A phenylalanine lies on a helix beside a short strand in the target, a plasmid stabilization system protein from Candidatus Jettenia. It forms part of a nonpolar patch flanked by charged side chains, which an antibody Fv is modelled to cover. All structures and outcomes here are predictions, and none rests on a binding measurement.

Target: MAWTIAFKKDVFKFLDKQDAKVQERIKESLRTLLACLNKGTMPQSEIDIKRLKGKRKGFMRMRIGKIRLLFKIETSLQKVTIYAINGFVAQSRINI

Starting Fv: VH: QVQLQQSGPELVKPGASVKISCKASGYTFTSRFISWVKQRPGEGPEWIGRILPGDGDTSSTGKFKDKATLTADKSSNTAYIHLSSLTSEDSAVYFCAREWLLGVLKYWGQGTTLTVSS VL: DIQMTQSPASLSASVGEAVTITCRLSENVIQDLAWYQQKQGKSPQLLVYRASNLAEGVPSRFSGSGSGTQFSLKINSLQPEDFGTYYCQHDFRTPFTFGGGTKLEIK

This is the structural model for those sequences.
């Protein structure tokens, strides 16, 4: 059984604005996450991932340089959903 | 609008070399990979490789490593594929295509027909 | 390199029919698969990206599905403009190999 990744529509708009190298880093980080989930593990040593609290409880954040991905893991569906990506505009505190 | 305009048809003899151009417009040339694709008559497309014009980063299918060299000229917003030691197996249409999202090839040039004939 | 196998290699169908084309891969590519349509003498045109997302302007009679190593493109209620050749391509890691194609002809 293999894990899948879904993207919310606004995530595609953000990706379309990023340079190729940023897109490649995001892609590689997501592949690493899925490889670990397929093994039943979490990539805590390979990827900067943090569980969020408060209003964002149930969400996780992945940090890729200056970019933060907001996502959820639904183990019963074997599905990761990427809800938002925050770039350099996030010098304000955006929860991703 | 993103546009990729390729150079015209080429008729060359075996053993020669050829350089096909792909002039890009409508986006920041240095920000996206340009891929090159070979398609022989009646066959499916074959991915050759790609180049990121901003830093010259390239990758290619191993089969093409000694056949094709990818370059880019930032001053003219033009990518090139150089094909060497041509044989009849190199006769094909060659496309350039710009990556869109995560490696997807959304924007294509019109193709350049290369004929290698003795 | 990731090997790509499309089936069928060709098929004939009538306007109004539905068809399904499949793509099998030698490795799990998650959802990193695209479908292209190519008309004779033209460049390929993107139809589907990330397995199931329709490119802008692509009619809703097209749908993509699958994940991992097996993917399908379905065309419901074929129209005259749908005849041509269809290719899958993965974008999981370089080299981004293509399938061998499926030629869809009018019956």
């Amino acid at each position: 059984m293999a894990w899948t990744i879904a993207f919310k529509k606004d995530v595609f708009k953000f990706l379309d604005k990023q340079d190729a190298k940023v897109q490649e880093r995001i892609k590689e980080s997501l592949r690493t996450l899925l490889a670990c989930l397929n093994k039943g593990t979490m990539p805590q040593s390979e990827i900067d991932i943090k569980r969020l609290k408060g209003k964002r409880k149930g969400f996780m954040r992945m940090r890729i340089g200056k970019i933060r991905l907001l996502f959820k893991i639904e183990t019963s569906l074997q599905k990761v959903t990427i809800y938002a990506i925050n770039g350099f505009v996030a010098q304000s505190r955006i929860n991703i | 609008q993103v546009q990729l305009q390729q150079s015209g048809p080429e008729l060359v003899k075996p053993g020669a070399s050829v350089k096909i151009s792909c002039k890009a417009s409508g986006y920041t040339f240095t920000s996206r990979f340009i891929s090159w694709v070979k398609q022989r008559p009646g066959e499916g497309p074959e991915w050759i490789g790609r180049i990121l014009p901003g830093d010259g980063d390239t990758s290619s299918t191993g089969k093409f490593k000694d056949k094709a060299t990818l370059t880019a000229d930032k001053s003219s917003n033009t990518a090139y594929i150089h094909l060497s030691s041509l044989t009849s197996e190199d006769s094909a249409v060659y496309f350039c295509a710009r990556e869109w999202l995560l490696g997807v090839l959304k924007y294509w040039g019109q193709g350049t027909t290369l004929t290698v004939s003795s | 390199d990731i090997q790509m196998t499309q089936s069928p290699a060709s098929l004939s169908a009538s306007v109004g029919e539905a068809v399904t084309i499949t793509c099998r891969l030698s490795e799990n590519v998650i959802q990193d698969l695209a479908w292209y349509q190519q008309k004779q003498g033209k460049s390929p045109q993107l139809l589907v990206y990330r397995a199931s997302n329709l490119a802008e302007g692509v009619p809703s009679r097209f749908s993509g599905s699958g994940s991992g190593t097996q993917f399908s493109l379905k065309i419901n209620s074929l129209q005259p403009e749908d005849f041509g050749t269809y290719y899958c391509q993965h974008d999981f890691r370089t080299p981004f190999t293509f399938g061998g194609g499926t030629k869809l002809e009018i019956k």

Numbering is sequential along each chain. Antibody residues are marked VH or VL, and unmarked residues, such as that phenylalanine, Phe12, belong to the target. Each mutant is made from, and compared with, the incumbent, the best design so far.

## Mutant 1

Changing VH Asp55 to Gly in CDR-H2 and VL Tyr49 to Val in the framework gives a mutant predicted to bind more weakly. The aspartate's salt bridge to Lys21 disappears, and valine does not reach Phe12 as the tyrosine does. VH Arg50 also loses its salt bridge to Glu24. Neither mutation can be blamed alone, and the starting design stays.

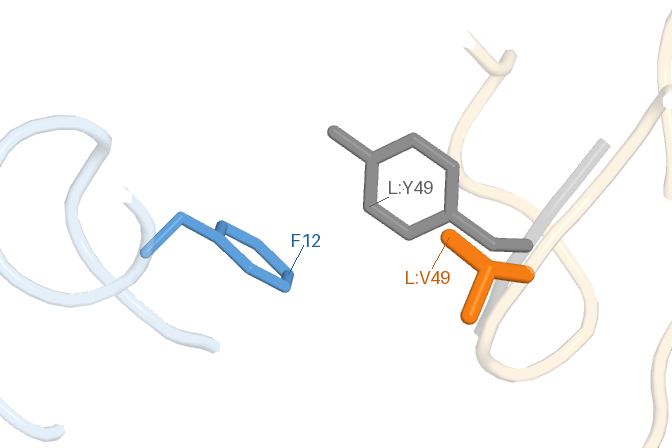
VL Tyr49 to Val is shown beside Phe12, with the old side chain gray, the new one orange and target residues blue. The close-ups each come from a single predicted structure, whose polar contacts are dashed; the text goes by what most predictions agree on, which may be fewer bonds.

## Mutant 2

VL Phe92 to Leu, in CDR-L3, leaves predicted binding about the same. Both residues lie against Arg31 and hydrogen-bond to it through their backbone, so an aromatic ring appears unnecessary. The incumbent is kept.

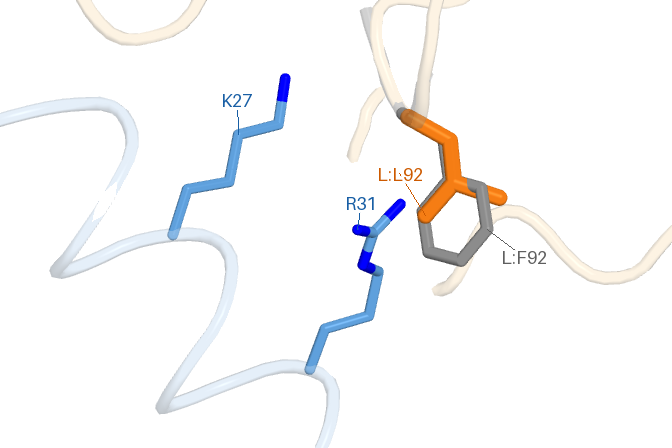
VL Phe92 to Leu is shown with Lys27 and Arg31.

## Mutant 3

With VH Asp55 to Ala alone, the Fv is predicted to bind about as tightly as before, and the mutation is not retained. The salt bridge to Lys21 goes, as does that between VL Asp91 and Lys27, while VH Phe33 gains contact with Glu24. The bridge to Lys21 seems dispensable, perhaps because VH Asp57 also pairs with that lysine.

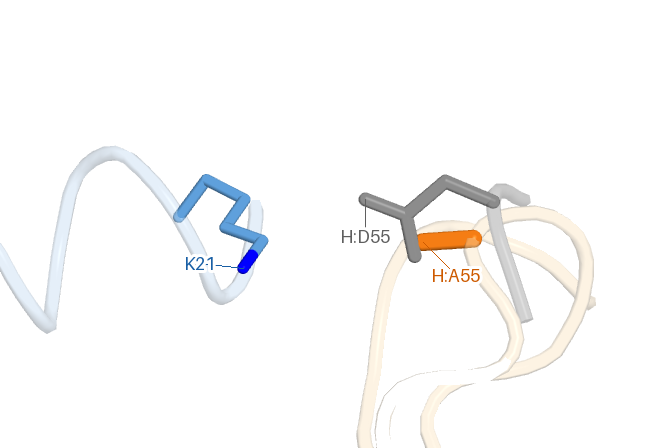
VH Asp55 to Ala is shown with Lys21.

## Mutant 4

VL Asp91 to Gln, in CDR-L3, is predicted to bind more tightly and becomes the incumbent. Glutamine keeps the backbone hydrogen bond to Lys27 but gives up the salt bridge. No new contact explains the gain.

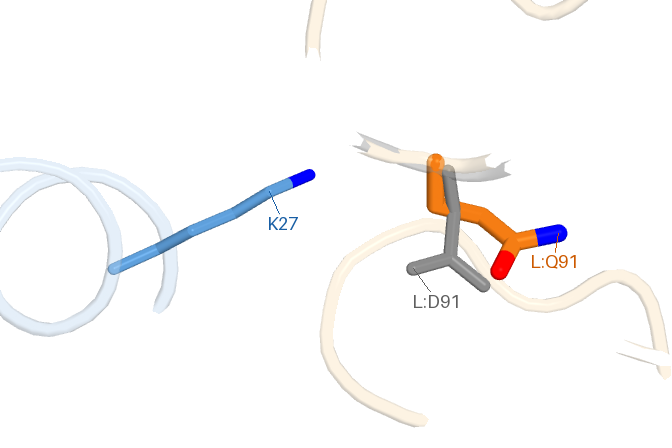
VL Asp91 to Gln is shown with Lys27.

## Mutant 5

Mutating VH Leu102 to Phe in CDR-H3 makes no clear difference to predicted binding. Like leucine, the ring rests against Gln23 and Lys27, and it also reaches Leu15. The backbone hydrogen bond to Gln23 survives, but the one to Lys27 is lost and VL Gln31 no longer nestles against Ile5. These changes may offset each other, and leucine stays.

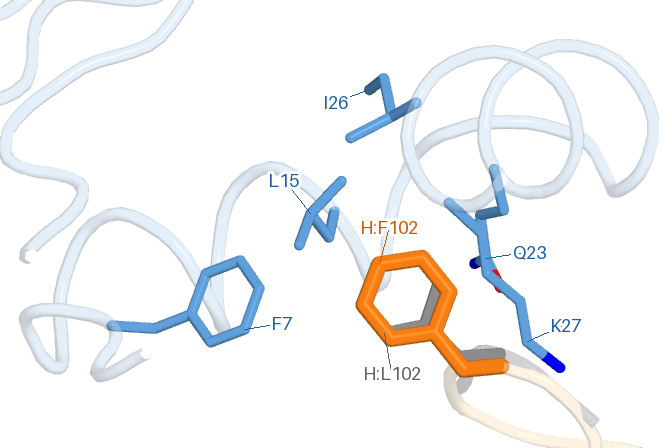
VH Leu102 to Phe is shown among Phe7, Leu15, Gln23, Ile26 and Lys27.

## Mutant 6

Together, VH Arg32 to Lys in CDR-H1 and VH Leu101 to Val in CDR-H3 are predicted to tighten binding, and both are carried forward. Lysine keeps the hydrogen bond to the Asp16 backbone but loses the arginine's bond to Gln18 and its salt bridge to Asp16. VH Arg98 now supplies that bridge. Valine touches Phe12, Leu15 and Asp16, as leucine does.

Nearby, VH Trp100 loses its hydrogen bond to Asp16, VH Leu102 shifts its packing from Gln23 and Lys27 to Leu15, and VL Asp32 pairs with Arg31. The smaller side chains may let the loops settle better, but their contributions cannot be separated.

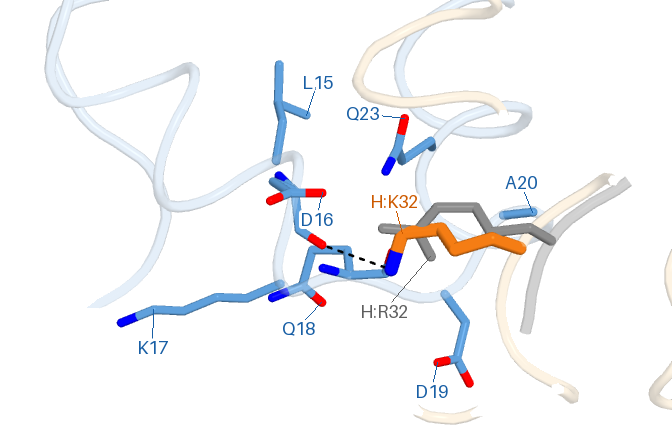
VH Arg32 to Lys is shown with the stretch from Leu15 to Ala20 and with Gln23.

## Mutant 7

A mutant combining VH Trp100 to Lys (CDR-H3), VL Asn53 to Met (CDR-L2) and VL Phe92 to Ser is predicted to bind much more weakly and is discarded. Lysine replaces the tryptophan's packing against Asp16 with a salt bridge, but VH Arg98 loses its own bridge there. Methionine touches Phe12, as asparagine does. Serine makes backbone hydrogen bonds to Lys27 and Arg31 without covering Arg31. The loss of two large aromatic surfaces is a plausible cause.

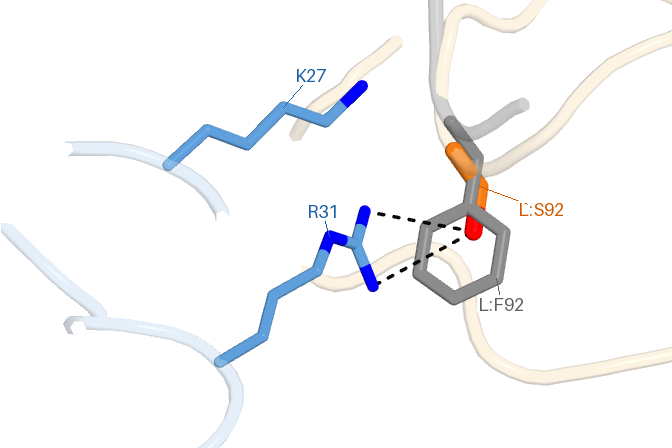
VL Phe92 to Ser is shown with Lys27 and Arg31.

## Mutant 8

Predicted binding is essentially unchanged by VH Asp57 to Asn in CDR-H2, so the incumbent stands. The neutral amide drops the salt bridge to Lys21 and finds no other lasting contact. With VH Asp55 present, a second carboxylate apparently adds little.

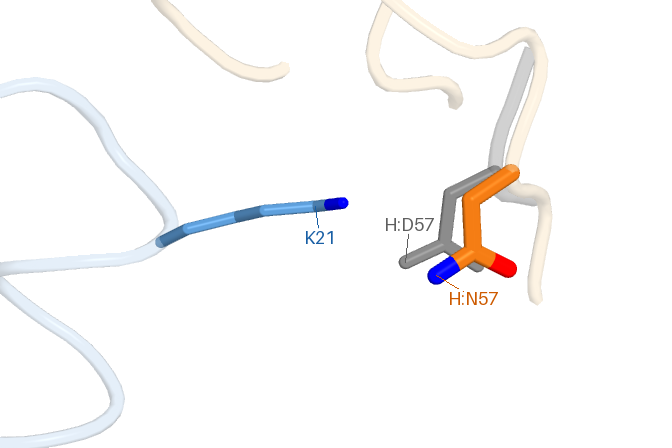
VH Asp57 to Asn is shown with Lys21.

## Mutant 9

The combination of VH Leu52 to Tyr (CDR-H2), VH Leu102 to Ile and VL Arg50 to Lys (CDR-L2) is predicted to bind more weakly and is set aside. Tyrosine keeps contact with Ala20 and Lys21 and adds a hydrogen bond to Asp19. Isoleucine leaves Phe7 and Leu15 for Ala20, Gln23, Glu24 and Lys27. Lysine still touches Phe12 but lacks the arginine's contact with Phe7 and its hydrogen bond to the Ile5 backbone. VH Val101 also parts from Phe12 and Asp16, so poorer coverage of the nonpolar patch may be responsible.

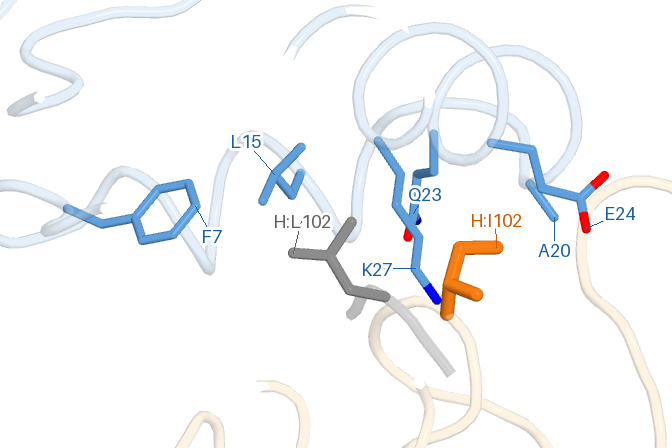
VH Leu102 to Ile is shown among Phe7, Leu15, Ala20, Gln23, Glu24 and Lys27.

## Mutant 10

Pairing VH Val101 to Leu with VL Asn53 to Thr gives much weaker predicted binding, and neither is kept. Leucine touches the same residues as valine, but threonine loses the asparagine's contact with Phe12. VH Leu102 moves from Leu15 toward Gln23 and Lys27, and VL Asp32 loses its salt bridge to Arg31. This partly undoes the rearrangement in mutant 6, though either mutation could be the cause.

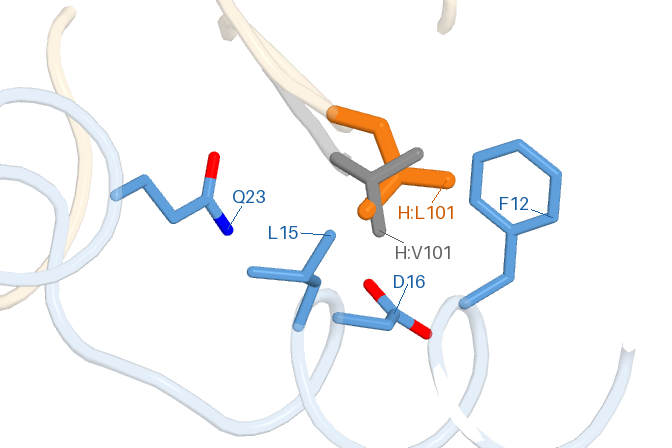
VH Val101 to Leu is shown with Phe12, Leu15, Asp16 and Gln23.

## Mutant 11

VH Leu52 to Pro is predicted to bind much more weakly and is dropped. Leucine lies against Ala20 and Lys21, whereas proline makes no stable contact. VH Asp55 also loses its salt bridge to Lys21, suggesting that the rigid proline both removes packing and distorts CDR-H2.

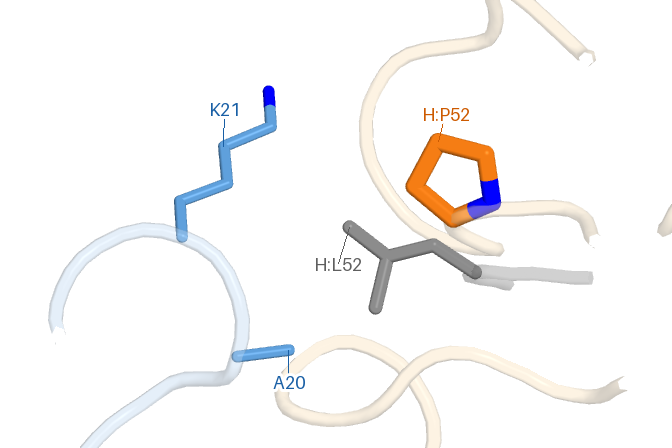
VH Leu52 to Pro is shown with Ala20 and Lys21.

## Mutant 12

With VH Asp55 to Thr, the Fv is predicted to bind far more weakly, so aspartate stays. The salt bridge to Lys21 is lost, but alanine loses it without penalty in mutant 3, on an earlier incumbent. The contacts therefore do not explain the drop. A beta-branched side chain may suit this loop poorly.

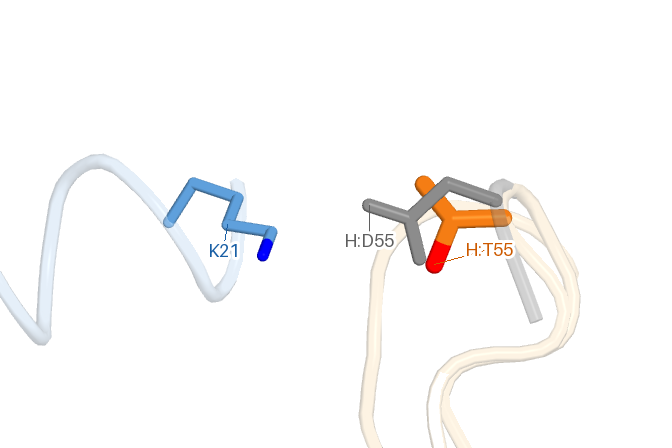
VH Asp55 to Thr is shown with Lys21.

## Mutant 13

On its own, VH Leu52 to Tyr is predicted to bind about as tightly as the incumbent and is not adopted. Tyrosine preserves the packing against Ala20 and Lys21, while its added contact and hydrogen bond with Asp19 bring no evident benefit. This suggests that the weakening in mutant 9 involves the other two mutations.

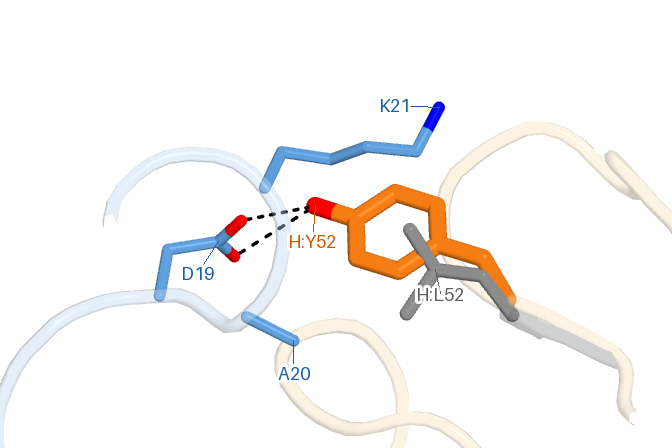
VH Leu52 to Tyr is shown with Asp19, Ala20 and Lys21.

## Mutant 14

VL Gln31 to Thr (CDR-L1), VL Tyr49 to Ile and VL Gln91 to Asp yield a mutant predicted to bind more tightly, which becomes the incumbent. Threonine gives up the glutamine's contacts with Thr4 and Ile5, including a hydrogen bond, and rests against Leu34. Isoleucine maintains contact with Phe12, unlike valine in mutant 1. Aspartate restores the salt bridge to Lys27 and lies against its side chain.

VL Arg50 leaves Phe12, but VH Trp100 reaches it, VH Leu102 regains Lys27 and VL Ile30 meets Arg31. Better overall packing may explain the gain. The restored bridge cannot simply take the credit, since its removal is favorable in mutant 4.

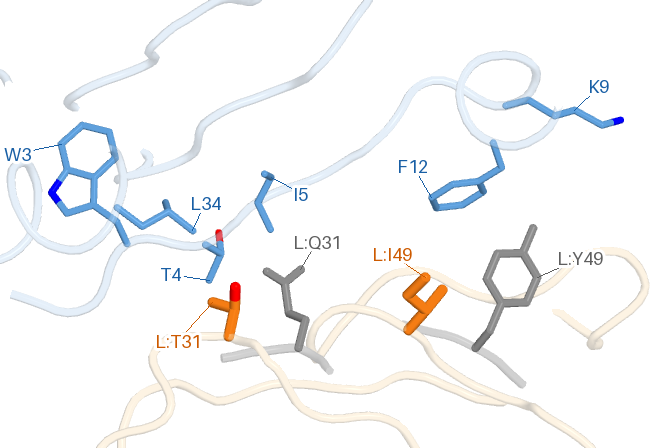
VL Gln31 to Thr and VL Tyr49 to Ile are shown with Trp3, Thr4, Ile5, Lys9, Phe12 and Leu34.

## Mutant 15

Introducing VH Leu102 to Glu, VL Thr31 to Gly and VL Phe92 to Gln sharply weakens predicted binding, and the incumbent holds. Glutamate abandons Phe7 and Leu15 and sits near the like-charged Glu24. Glycine loses Leu34, and glutamine only grazes Arg31. VH Val101 also slips off Phe12 and Asp16. Lost packing and charge repulsion probably both contribute.

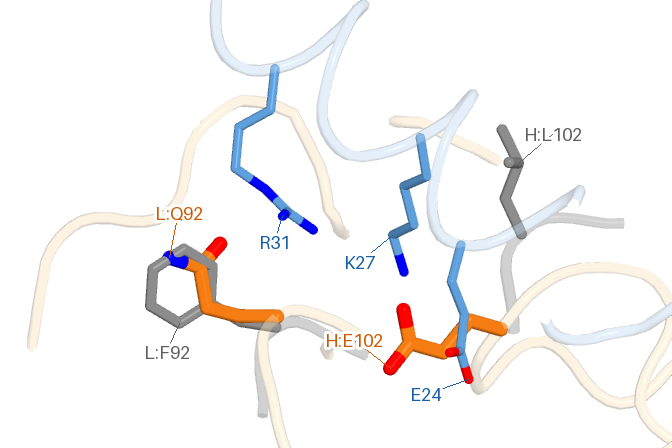
VH Leu102 to Glu and VL Phe92 to Gln are shown with Glu24, Lys27 and Arg31, the old binder superimposed on the new pose.

## Mutant 16

The mutant with VH Ser31 to Arg (CDR-H1), VH Arg98 to Gly (CDR-H3) and VL Asn53 to His is predicted to bind much more weakly and is rejected. The new arginine adds a salt bridge to Asp19, but glycine removes the one to Asp16. Histidine still touches Phe7 and Phe12 yet lacks the hydrogen bonds that asparagine makes in this incumbent to the backbone of Ile5 and Phe7. The bridge from VL Asp32 to Arg31 also breaks. These losses appear to outweigh the new charge pair.

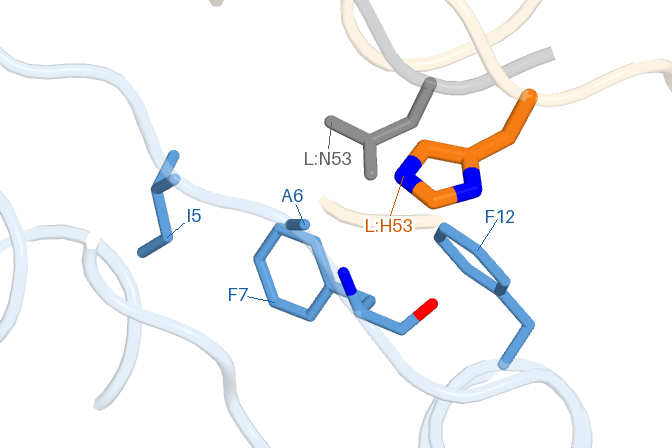
VL Asn53 to His is shown with Ile5, Ala6, Phe7 and Phe12.

## Mutant 17

Weaker binding is predicted for VH Val101 to Leu combined with VL Asp91 to Glu, so neither is retained. Leucine keeps Leu15 but loses Phe12 and Asp16, and neighboring VH Leu102 withdraws from Phe7 and Leu15. The longer glutamate keeps only the backbone hydrogen bond to Lys27. As in mutant 10, leucine at VH 101 accompanies its neighbor's retreat from Leu15, which hints at crowding.

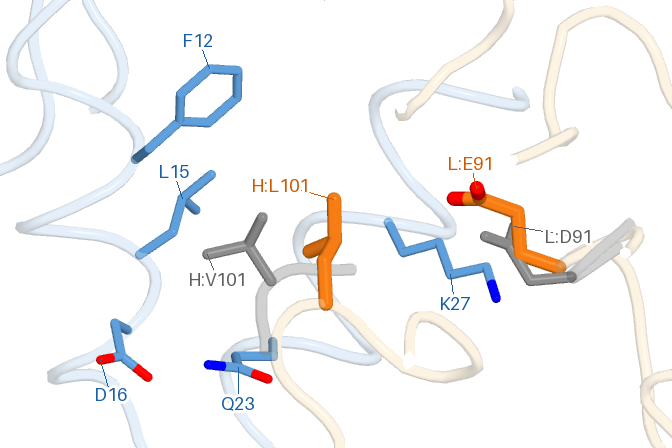
VH Val101 to Leu and VL Asp91 to Glu are shown with Phe12, Leu15, Asp16, Gln23 and Lys27.

## The final design and the target's preferences

Mutant 14 is the best design overall. It has a confidently modelled interface and is predicted to bind much more tightly than the starting Fv. Its net mutations are VH Arg32 to Lys, VH Leu101 to Val, VL Gln31 to Thr and VL Tyr49 to Ile.

Final Fv: VH: QVQLQQSGPELVKPGASVKISCKASGYTFTSKFISWVKQRPGEGPEWIGRILPGDGDTSSTGKFKDKATLTADKSSNTAYIHLSSLTSEDSAVYFCAREWVLGVLKYWGQGTTLTVSS VL: DIQMTQSPASLSASVGEAVTITCRLSENVITDLAWYQQKQGKSPQLLVIRASNLAEGVPSRFSGSGSGTQFSLKINSLQPEDFGTYYCQHDFRTPFTFGGGTKLEIK

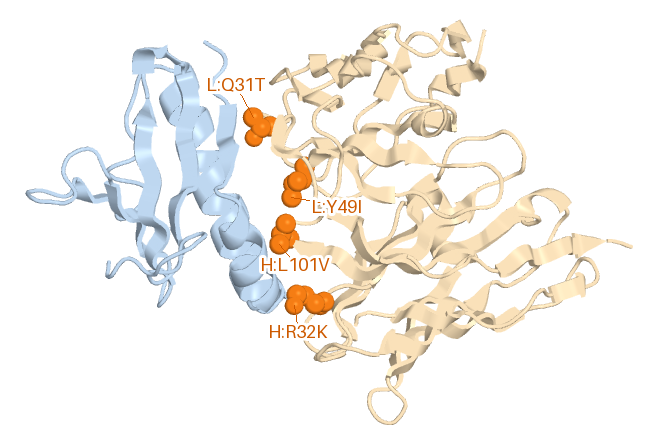
The final complex is shown with the target pale blue, the Fv pale orange and side chains that differ from the start as orange spheres.

The predictions favor nonpolar coverage of Phe7, Phe12 and Leu15, supplied by VH Trp100, a compact valine at VH 101, leucine or phenylalanine at VH 102, and VL Ile49. Beside this patch, VL Asn53 hydrogen-bonds to the target's strand. Every mutant replacing it is predicted to bind much more weakly, although each carries other mutations. Leucine or tyrosine at VH 52 suits Ala20 and Lys21, and phenylalanine or leucine at VL 92 suits Arg31.

Around this core, the favored design pairs VH Lys32 and VH Arg98 with Asp16, VH Arg50 with Glu24, VH Asp55 with Lys21, VL Asp91 with Lys27 and VL Asp32 with Arg31. Individual salt bridges to Lys21 and Lys27 can be expendable, and adding a bridge does not guarantee a gain. The clearest substitutions to avoid are proline at VH 52 and threonine at VH 55. With less certainty, because the evidence comes from combined mutations, the predictions also disfavor an acid at VH 102, polar side chains at VL 92 and changes that draw CDR-H3 off the nonpolar patch.